# Swaps in an antibody Fv against a Bacillota carboxymuconolactone decarboxylase-like domain-containing protein

Target sequence: MSYIDERKENGEMNKELVKSAPEIMKAFGDLHAEYTKESATTLVEKEMVALGISITIKCIPCMLAHITSFKKAGGTREQLVDVIKTCILMNGGPGTAYGAKALKMYDELD

Starting Fv: VH: EVQLVESGAEVKKPGASVKVSCKASGYDIDDDDMTWVRQAPGQGLEWMGWIKTYDGLMNYAQRLQGRVTMTTDTSTSTAYMELRSLRSDDTAVYYCARTIVRINGENVNALDPWGQGTLVTVSS VL: DIQMTQSPSSLSASVGDRVTITCRASQSVRKKLNWYQQKPGKAPKLLISAASVLLSGVPSRFSGSGSGTDFTLTISSLQPDDFATYYCQQSYSSPYTFGQGTKLEIK

The predicted pose of the binder on its target:
Amino acid sequence: MSYIDERKENGEMNKELVKSAPEIMKAFGDLHAEYTKESATTLVEKEMVALGISITIKCIPCMLAHITSFKKAGGTREQLVDVIKTCILMNGGPGTAYGAKALKMYDELD
Amino acid sequence: EVQLVESGAEVKKPGASVKVSCKASGYDIDDDDMTWVRQAPGQGLEWMGWIKTYDGLMNYAQRLQGRVTMTTDTSTSTAYMELRSLRSDDTAVYYCARTIVRINGENVNALDPWGQGTLVTVSS
Amino acid sequence: DIQMTQSPSSLSASVGDRVTITCRASQSVRKKLNWYQQKPGKAPKLLISAASVLLSGVPSRFSGSGSGTDFTLTISSLQPDDFATYYCQQSYSSPYTFGQGTKLEIK
């Protein structure tokens, strides 16, 4: 199964969660909107931090979502490699395993 | 060719609800966010909100909070906007539009293409 | 919310004229500024994004400029097809607000 397919499946499952818990998920959408507002960091920089966290906590669905947002914001493959270097420094083996997955997601996802 | 085709015009009484559909073709509806914009007769464009079609997260204009719901159905490539507790000042043409996040390396969140618009008339 | 103010609200011009429409944001939107053209009874059409990038199929007589708070849309030689209402929209921060519009009429 490709990461494209996995992202679509995760999105459909999340839509069921939105239907089941609409108020909390609405609040989460508002939090996301606040996260993307003007601040000291650019959107690409914010997504790089989110990817470092996502790789570190081993959240595949989070990685899929944030790779998508990172690419849409103009994040480069070279910037992603630098995030992965930090993950390897801080986490060792898991940083390599999930870093490799993040690279594949970047290359495979639109 | 990317196209957005909206449902037909509707006439509603105050207090009712309306649900406008927007069928996408020529692209995967999950790839781009959907924005809704309305235009009262003789007036300018009013941003209503967006929905992230791949996961259903949404953000609505504050004046519409509590009255608007945006959803998607990936199996039919259709986005929906429902406006509840209609008032006469909700009379407008309602547009869906695909959100293009990035052009020439810039994050722009531009709207292209737009649906043809759905006239919703709210009259007593 | 970021308020977008267009000037003028309307103007009359003749075919062949050079027309400039301005758009001012209540705070910096950097280059996150889009321009739309709307003809009566039709949906808006995206002309320019990122302040200055012309969309494919848009005539080269249209141009955009600006950054920060002050933006312009210019039509270098007005054609009959250009009589419409023009809207700017900031896309820097949600809600992505529109200007009130500028109606361009034939003199």

Every structure and outcome here is a computed prediction, and none is a measurement.

1. The first variant changes H:asparagine 107 to proline (H: and L: mark the binder's heavy and light chains, each numbered sequentially). The asparagine rests against target Ala73 and hydrogen-bonds to its backbone. With the starting design as the parent, the swap lowers predicted affinity and is dropped. No reliable pose emerges, perhaps because proline cannot donate that bond and constrains CDR-H3.

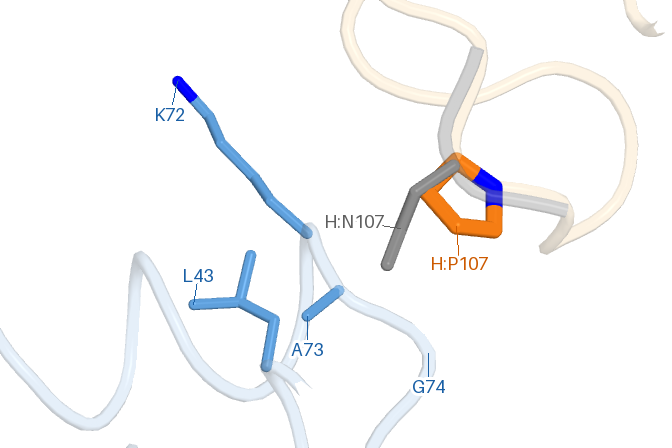
H:Asn107 to proline near target Leu43, Lys72, Ala73 and Gly74, with the old side chain gray, the new one orange and the target blue. Here and below, any dashes link polar atoms that lie close in one sampled model; the text counts only contacts that most of the models share.

2. Next is L:arginine 30 to tyrosine, where the arginine only grazes target Glu38. Predicted binding gets better, and this variant becomes the parent. The ring lies against Glu38, while L:Lys32 gains a salt bridge to that residue and L:Ser93 a hydrogen bond to target Lys37. Firmer packing may settle the light chain in place.

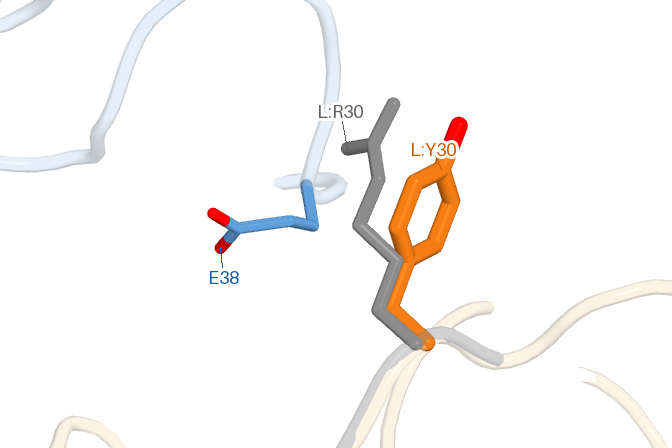
L:Arg30 to tyrosine beside target Glu38, with the old binder overlaid on the new pose.

3. The swap of H:tyrosine 54 to methionine removes a ring that skims target Gly11, Glu12 and Lys15. The modelled interaction is strengthened, and the swap is kept. Methionine packs against target Arg7 and Lys8, and H:Asp55 gains a salt bridge to Arg7. A flexible side chain probably fits their long hydrocarbon stems more easily.

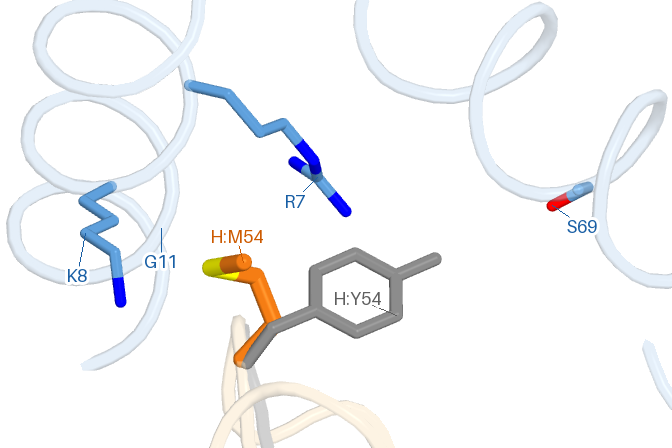
H:Tyr54 to methionine with target Arg7, Lys8, Gly11 and Ser69.

4. Here the swap is L:lysine 32 to arginine. The lysine both packs against target Glu38 and forms a salt bridge with it. In a word, the prediction is worse, so the parent stays. Arginine keeps the bridge but loses the packing, suggesting that its broader tip fits less well among these particular neighbours.

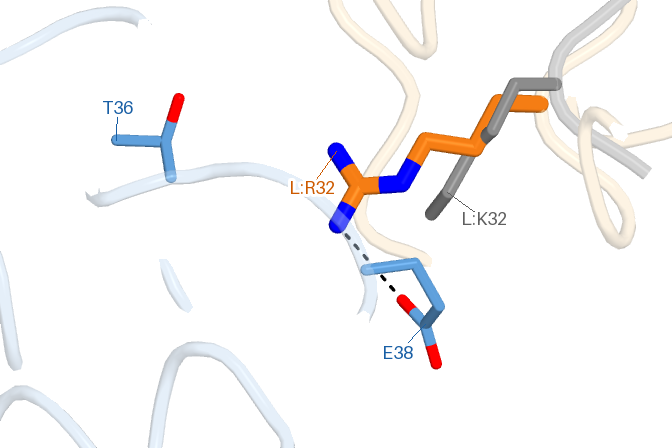
L:Lys32 to arginine near target Thr36 and Glu38.

5. Changing L:serine 93 to tyrosine replaces a small residue that touches and hydrogen-bonds to target Lys37. Built into the parent, the swap greatly loosens predicted binding and is discarded. The complex has no dependable pose. Both residues carry a hydroxyl, but tyrosine holds it much farther out, on a ring that may not fit.

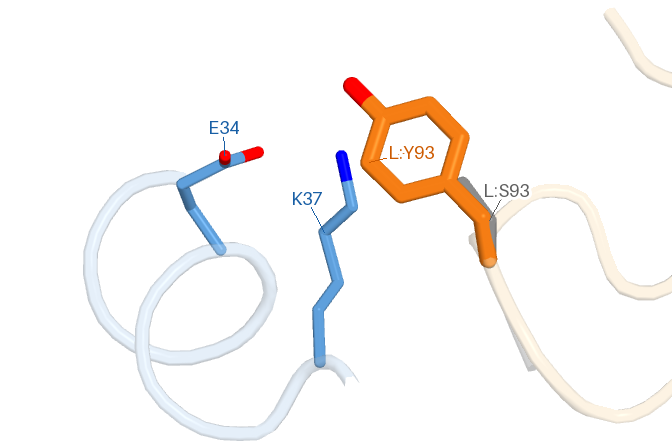
L:Ser93 to tyrosine near target Glu34 and Lys37.

6. The swap of H:aspartate 28 to tyrosine concerns a salt-bridge partner of target Lys8. Against the parent, it lowers computed affinity and is not kept. Tyrosine finds no lasting contact, and H:Thr74 loses its hydrogen bond to target Lys15. The charge pair probably helps anchor CDR-H1.

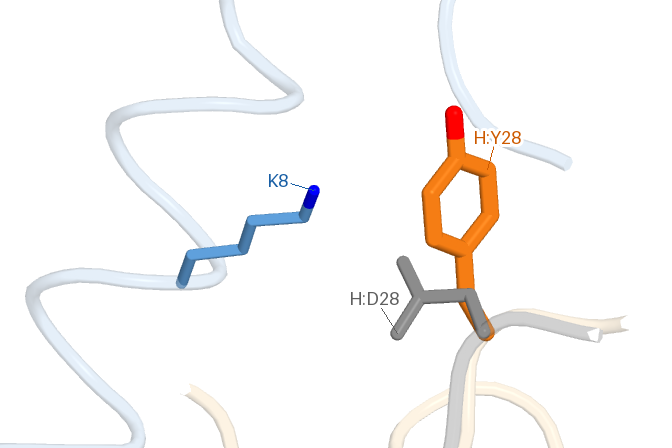
H:Asp28 to tyrosine beside target Lys8.

7. Now comes L:tyrosine 92 to glutamine. The tyrosine leans on target Glu38 and hydrogen-bonds to its backbone. Binding is predicted to get better, giving a new parent. Glutamine keeps both interactions, so the ring appears dispensable. The contacts do not explain the gain, since L:Lys32 stops packing against Glu38 and H:Gln65 lets go of target Lys26.

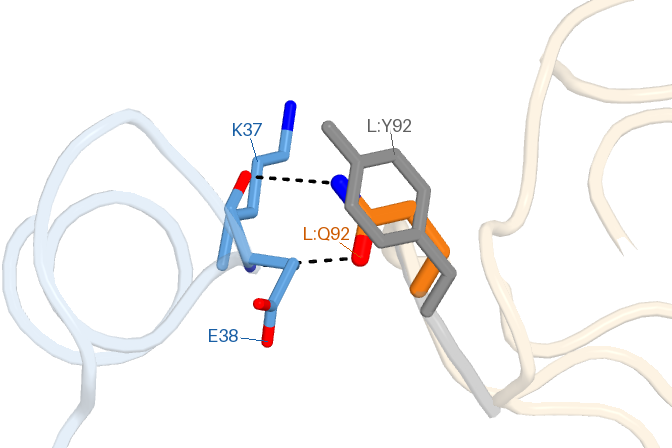
L:Tyr92 to glutamine with target Lys37 and Glu38.

8. This variant pairs H:lysine 52 to tyrosine with L:tyrosine 30 to asparagine. The lysine hardly reaches target His32, while L:Tyr30 lies against target Glu38. The modelled interaction is greatly weakened, and neither swap is kept. No trustworthy pose remains. Crowding in CDR-H2, lost light-chain packing or both could be responsible.

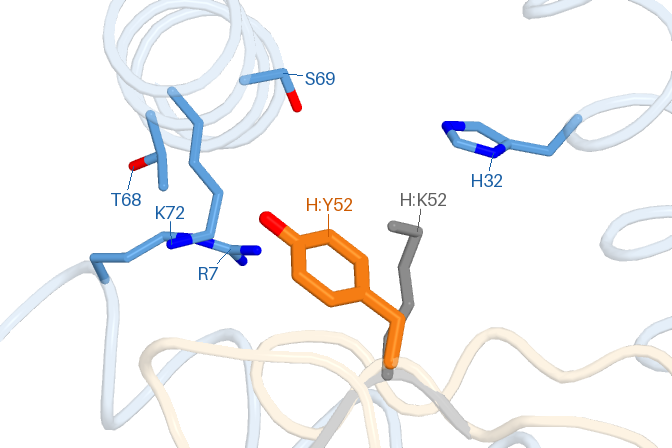
H:Lys52 to tyrosine near target Arg7, His32, Thr68, Ser69 and Lys72, with the variant overlaid on the earlier design's pose.

9. Another pair combines H:methionine 58 to proline with L:tyrosine 30 to lysine. The old residues pack against target Lys26 and Glu38, respectively. The predicted verdict is far worse, and the parent stands. Both contacts survive, and the lysine even adds a salt bridge to Glu38. However, H:Leu57 loses target Gly29 and His32, and H:Asp55 loses target Gly11. Proline may distort the CDR-H2 strand, though the two swaps cannot be judged separately.

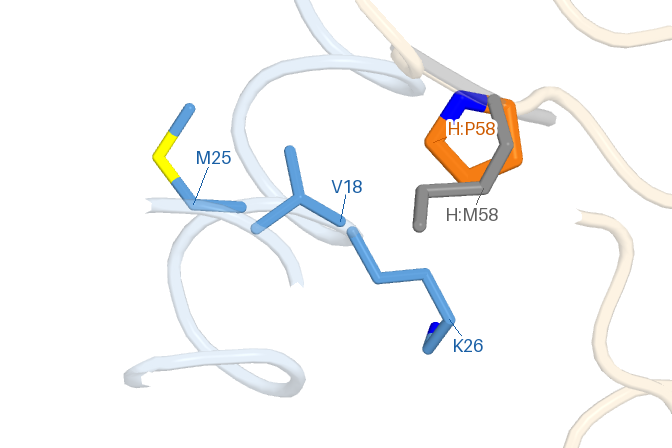
H:Met58 to proline with target Val18, Met25 and Lys26.

10. The next swap is H:asparagine 107 to aspartate. In the current parent, the asparagine sits against target Leu43. Placed in this background, the swap loosens predicted binding and is set aside. The Leu43 contact persists, but a charge is probably costly beside a hydrophobic side chain. Like proline, aspartate also lacks the side-chain donor that can bond to the backbone of target Ala73.

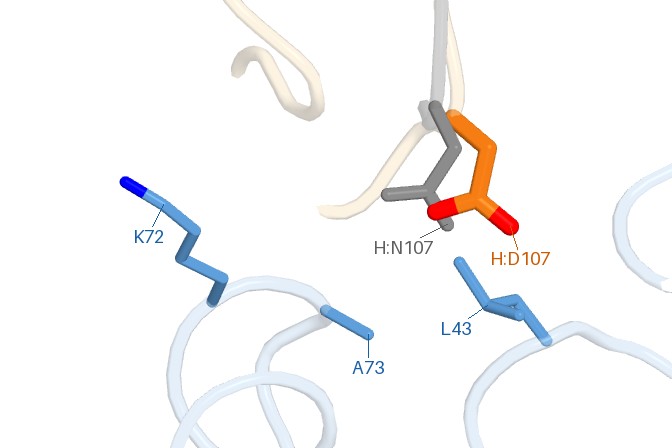
H:Asn107 to aspartate near target Leu43, Lys72 and Ala73.

11. With H:aspartate 55 to phenylalanine, a well-connected residue changes. The aspartate forms a salt bridge with target Arg7, packs against target Gly11 and Asn14, and makes a backbone hydrogen bond to Asn14. Relative to the parent, predicted affinity falls, so aspartate stays. Phenylalanine keeps the backbone bond but packs against target Ala65 and Thr68 instead, while H:Met54 loses target Lys8. The new packing apparently cannot repay the lost contacts.

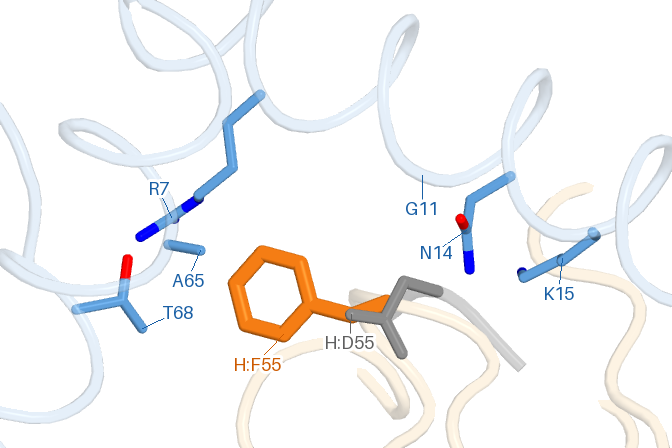
H:Asp55 to phenylalanine among target Arg7, Gly11, Asn14, Lys15, Ala65 and Thr68.

12. The swap of H:aspartate 55 to tryptophan starts from those same contacts with target Arg7, Gly11 and Asn14. Predicted binding stays about where it was, and the parent is retained. Tryptophan preserves the backbone bond and covers target Arg7, Asn10, Gly11 and Ala65. Unlike phenylalanine, it stays in touch with Arg7 and Gly11, which may offset the missing salt bridge.

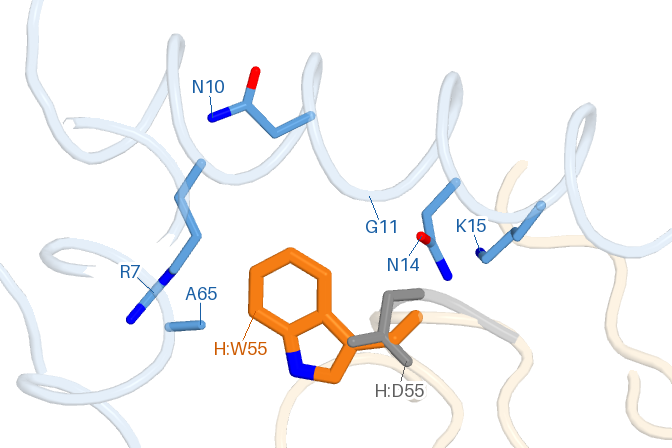
H:Asp55 to tryptophan among target Arg7, Asn10, Gly11, Asn14, Lys15 and Ala65.

13. Changing L:tyrosine 30 to isoleucine replaces the ring that rests on target Glu38. The modelled interaction is roughly preserved, and tyrosine stays. Isoleucine packs against Glu38 too, suggesting that nonpolar bulk matters more here than aromaticity or a hydroxyl.

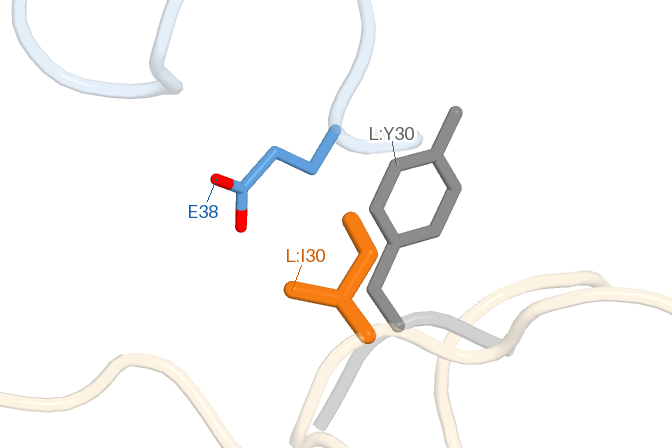
L:Tyr30 to isoleucine beside target Glu38.

14. Next is H:asparagine 59 to aspartate, where the asparagine hydrogen-bonds to target Asp30. Summed up briefly, the prediction is far worse, and the swap is dropped. Two negative charges now sit close together, while H:Leu57 loses target His32 and H:Tyr60 loses target Lys26. Since the shape hardly changes, trading a hydrogen bond for repulsion is the likely cause.

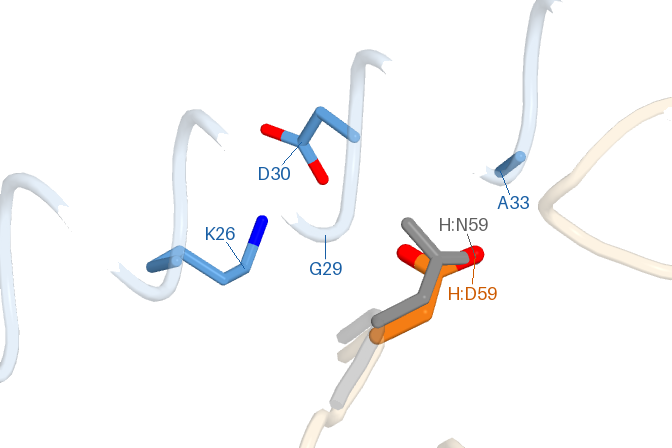
H:Asn59 to aspartate near target Lys26, Gly29, Asp30 and Ala33.

15. The swap of L:tyrosine 30 to serine again alters a packing partner of target Glu38. Introduced into the parent, it loosens computed binding and is not carried forward. Serine makes no persistent contact and is probably too short to do what tyrosine and isoleucine do.

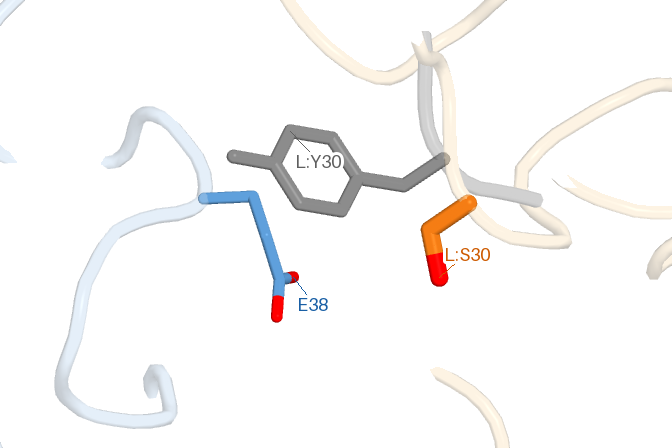
L:Tyr30 to serine beside target Glu38.

16. This variant joins L:lysine 32 to arginine with L:tyrosine 96 to asparagine. In this parent, the lysine only brushes target Thr36, Lys37 and Glu38, and the tyrosine scarcely meets target Ala33. Together the swaps raise predicted affinity, and both are kept. Arginine hydrogen-bonds to the Thr36 backbone, packs against Lys37 and Glu38, and forms a salt bridge with Glu38. L:Asn96 has no stable target contact. Arginine alone scored worse in variant 4, so its fit may depend on L:Asn96, on L:Gln92 adopted since then, or on both. Neither swap can take the credit alone.

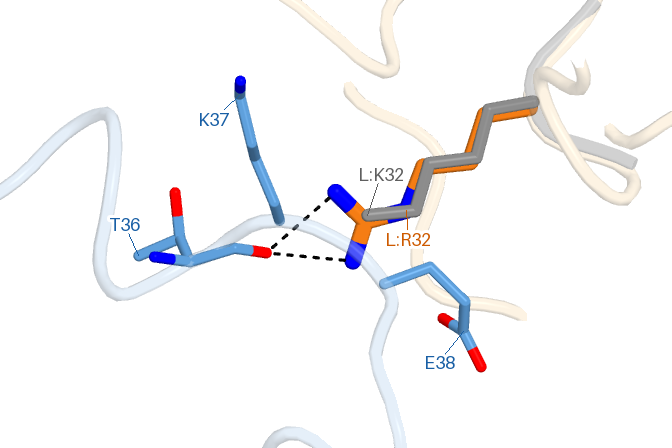
L:Lys32 to arginine with target Thr36, Lys37 and Glu38.

17. The swap of H:glycine 56 to alanine adds a methyl group where the binder lightly touches target Lys15 and Val18. Predicted binding gets worse, so glycine stays. Alanine packs against target Asn14 and Lys15, but the backbone hydrogen bonds from H:Thr53 to Lys15 and from H:Asp55 to Asn14 disappear. The turn probably needs glycine's small size or backbone freedom.

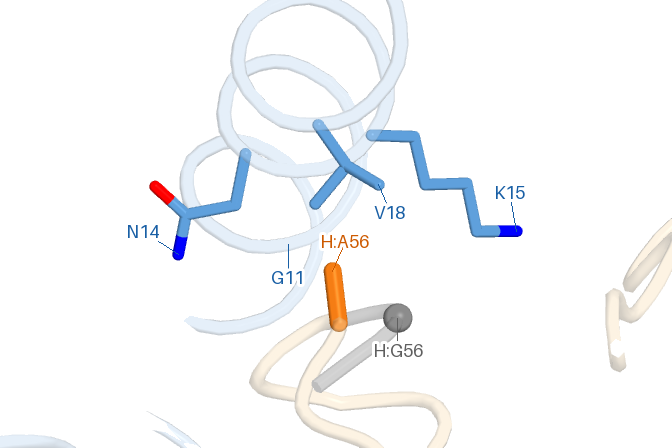
H:Gly56 to alanine near target Gly11, Asn14, Lys15 and Val18.

The best design overall is variant 16, carrying H:Met54, L:Tyr30, L:Arg32, L:Gln92 and L:Asn96. It is predicted to bind far better than the starting Fv, and its modelled interface is well defined.

Final Fv: VH: EVQLVESGAEVKKPGASVKVSCKASGYDIDDDDMTWVRQAPGQGLEWMGWIKTMDGLMNYAQRLQGRVTMTTDTSTSTAYMELRSLRSDDTAVYYCARTIVRINGENVNALDPWGQGTLVTVSS VL: DIQMTQSPSSLSASVGDRVTITCRASQSVYKRLNWYQQKPGKAPKLLISAASVLLSGVPSRFSGSGSGTDFTLTISSLQPDDFATYYCQQSQSSPNTFGQGTKLEIK

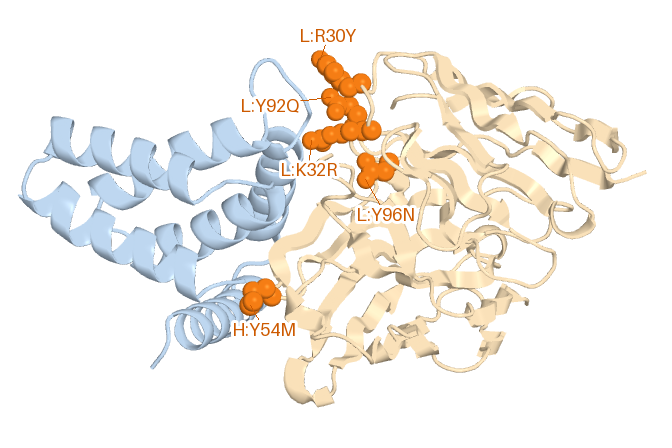
The final complex, with the target pale blue, the binder pale orange and side chains that differ from the start shown as orange spheres.

Along the target helix from Arg7 to Lys15, the predictions favor an acid at H:28 for Lys8 and flexible methionine at H:54. They favor aspartate at H:55 for Arg7, with tryptophan about equal, and glycine at H:56 to preserve nearby backbone bonds. Farther along, H:Leu57 and H:Met58 supply hydrophobic packing, and neutral H:Asn59 suits target Asp30. Near target Leu43 and Ala73, H:Asn107 is preferred to proline or an acid.

At the target's Lys37–Glu38 loop, the predictions favor nonpolar bulk at L:30, glutamine at L:92 and a small hydrogen-bonding residue at L:93. Arginine at L:32 is favored in the company of L:Gln92 and L:Asn96. The clearest things to avoid are an acid facing target Asp30, a large ring at L:93, and new packing that costs established backbone hydrogen bonds.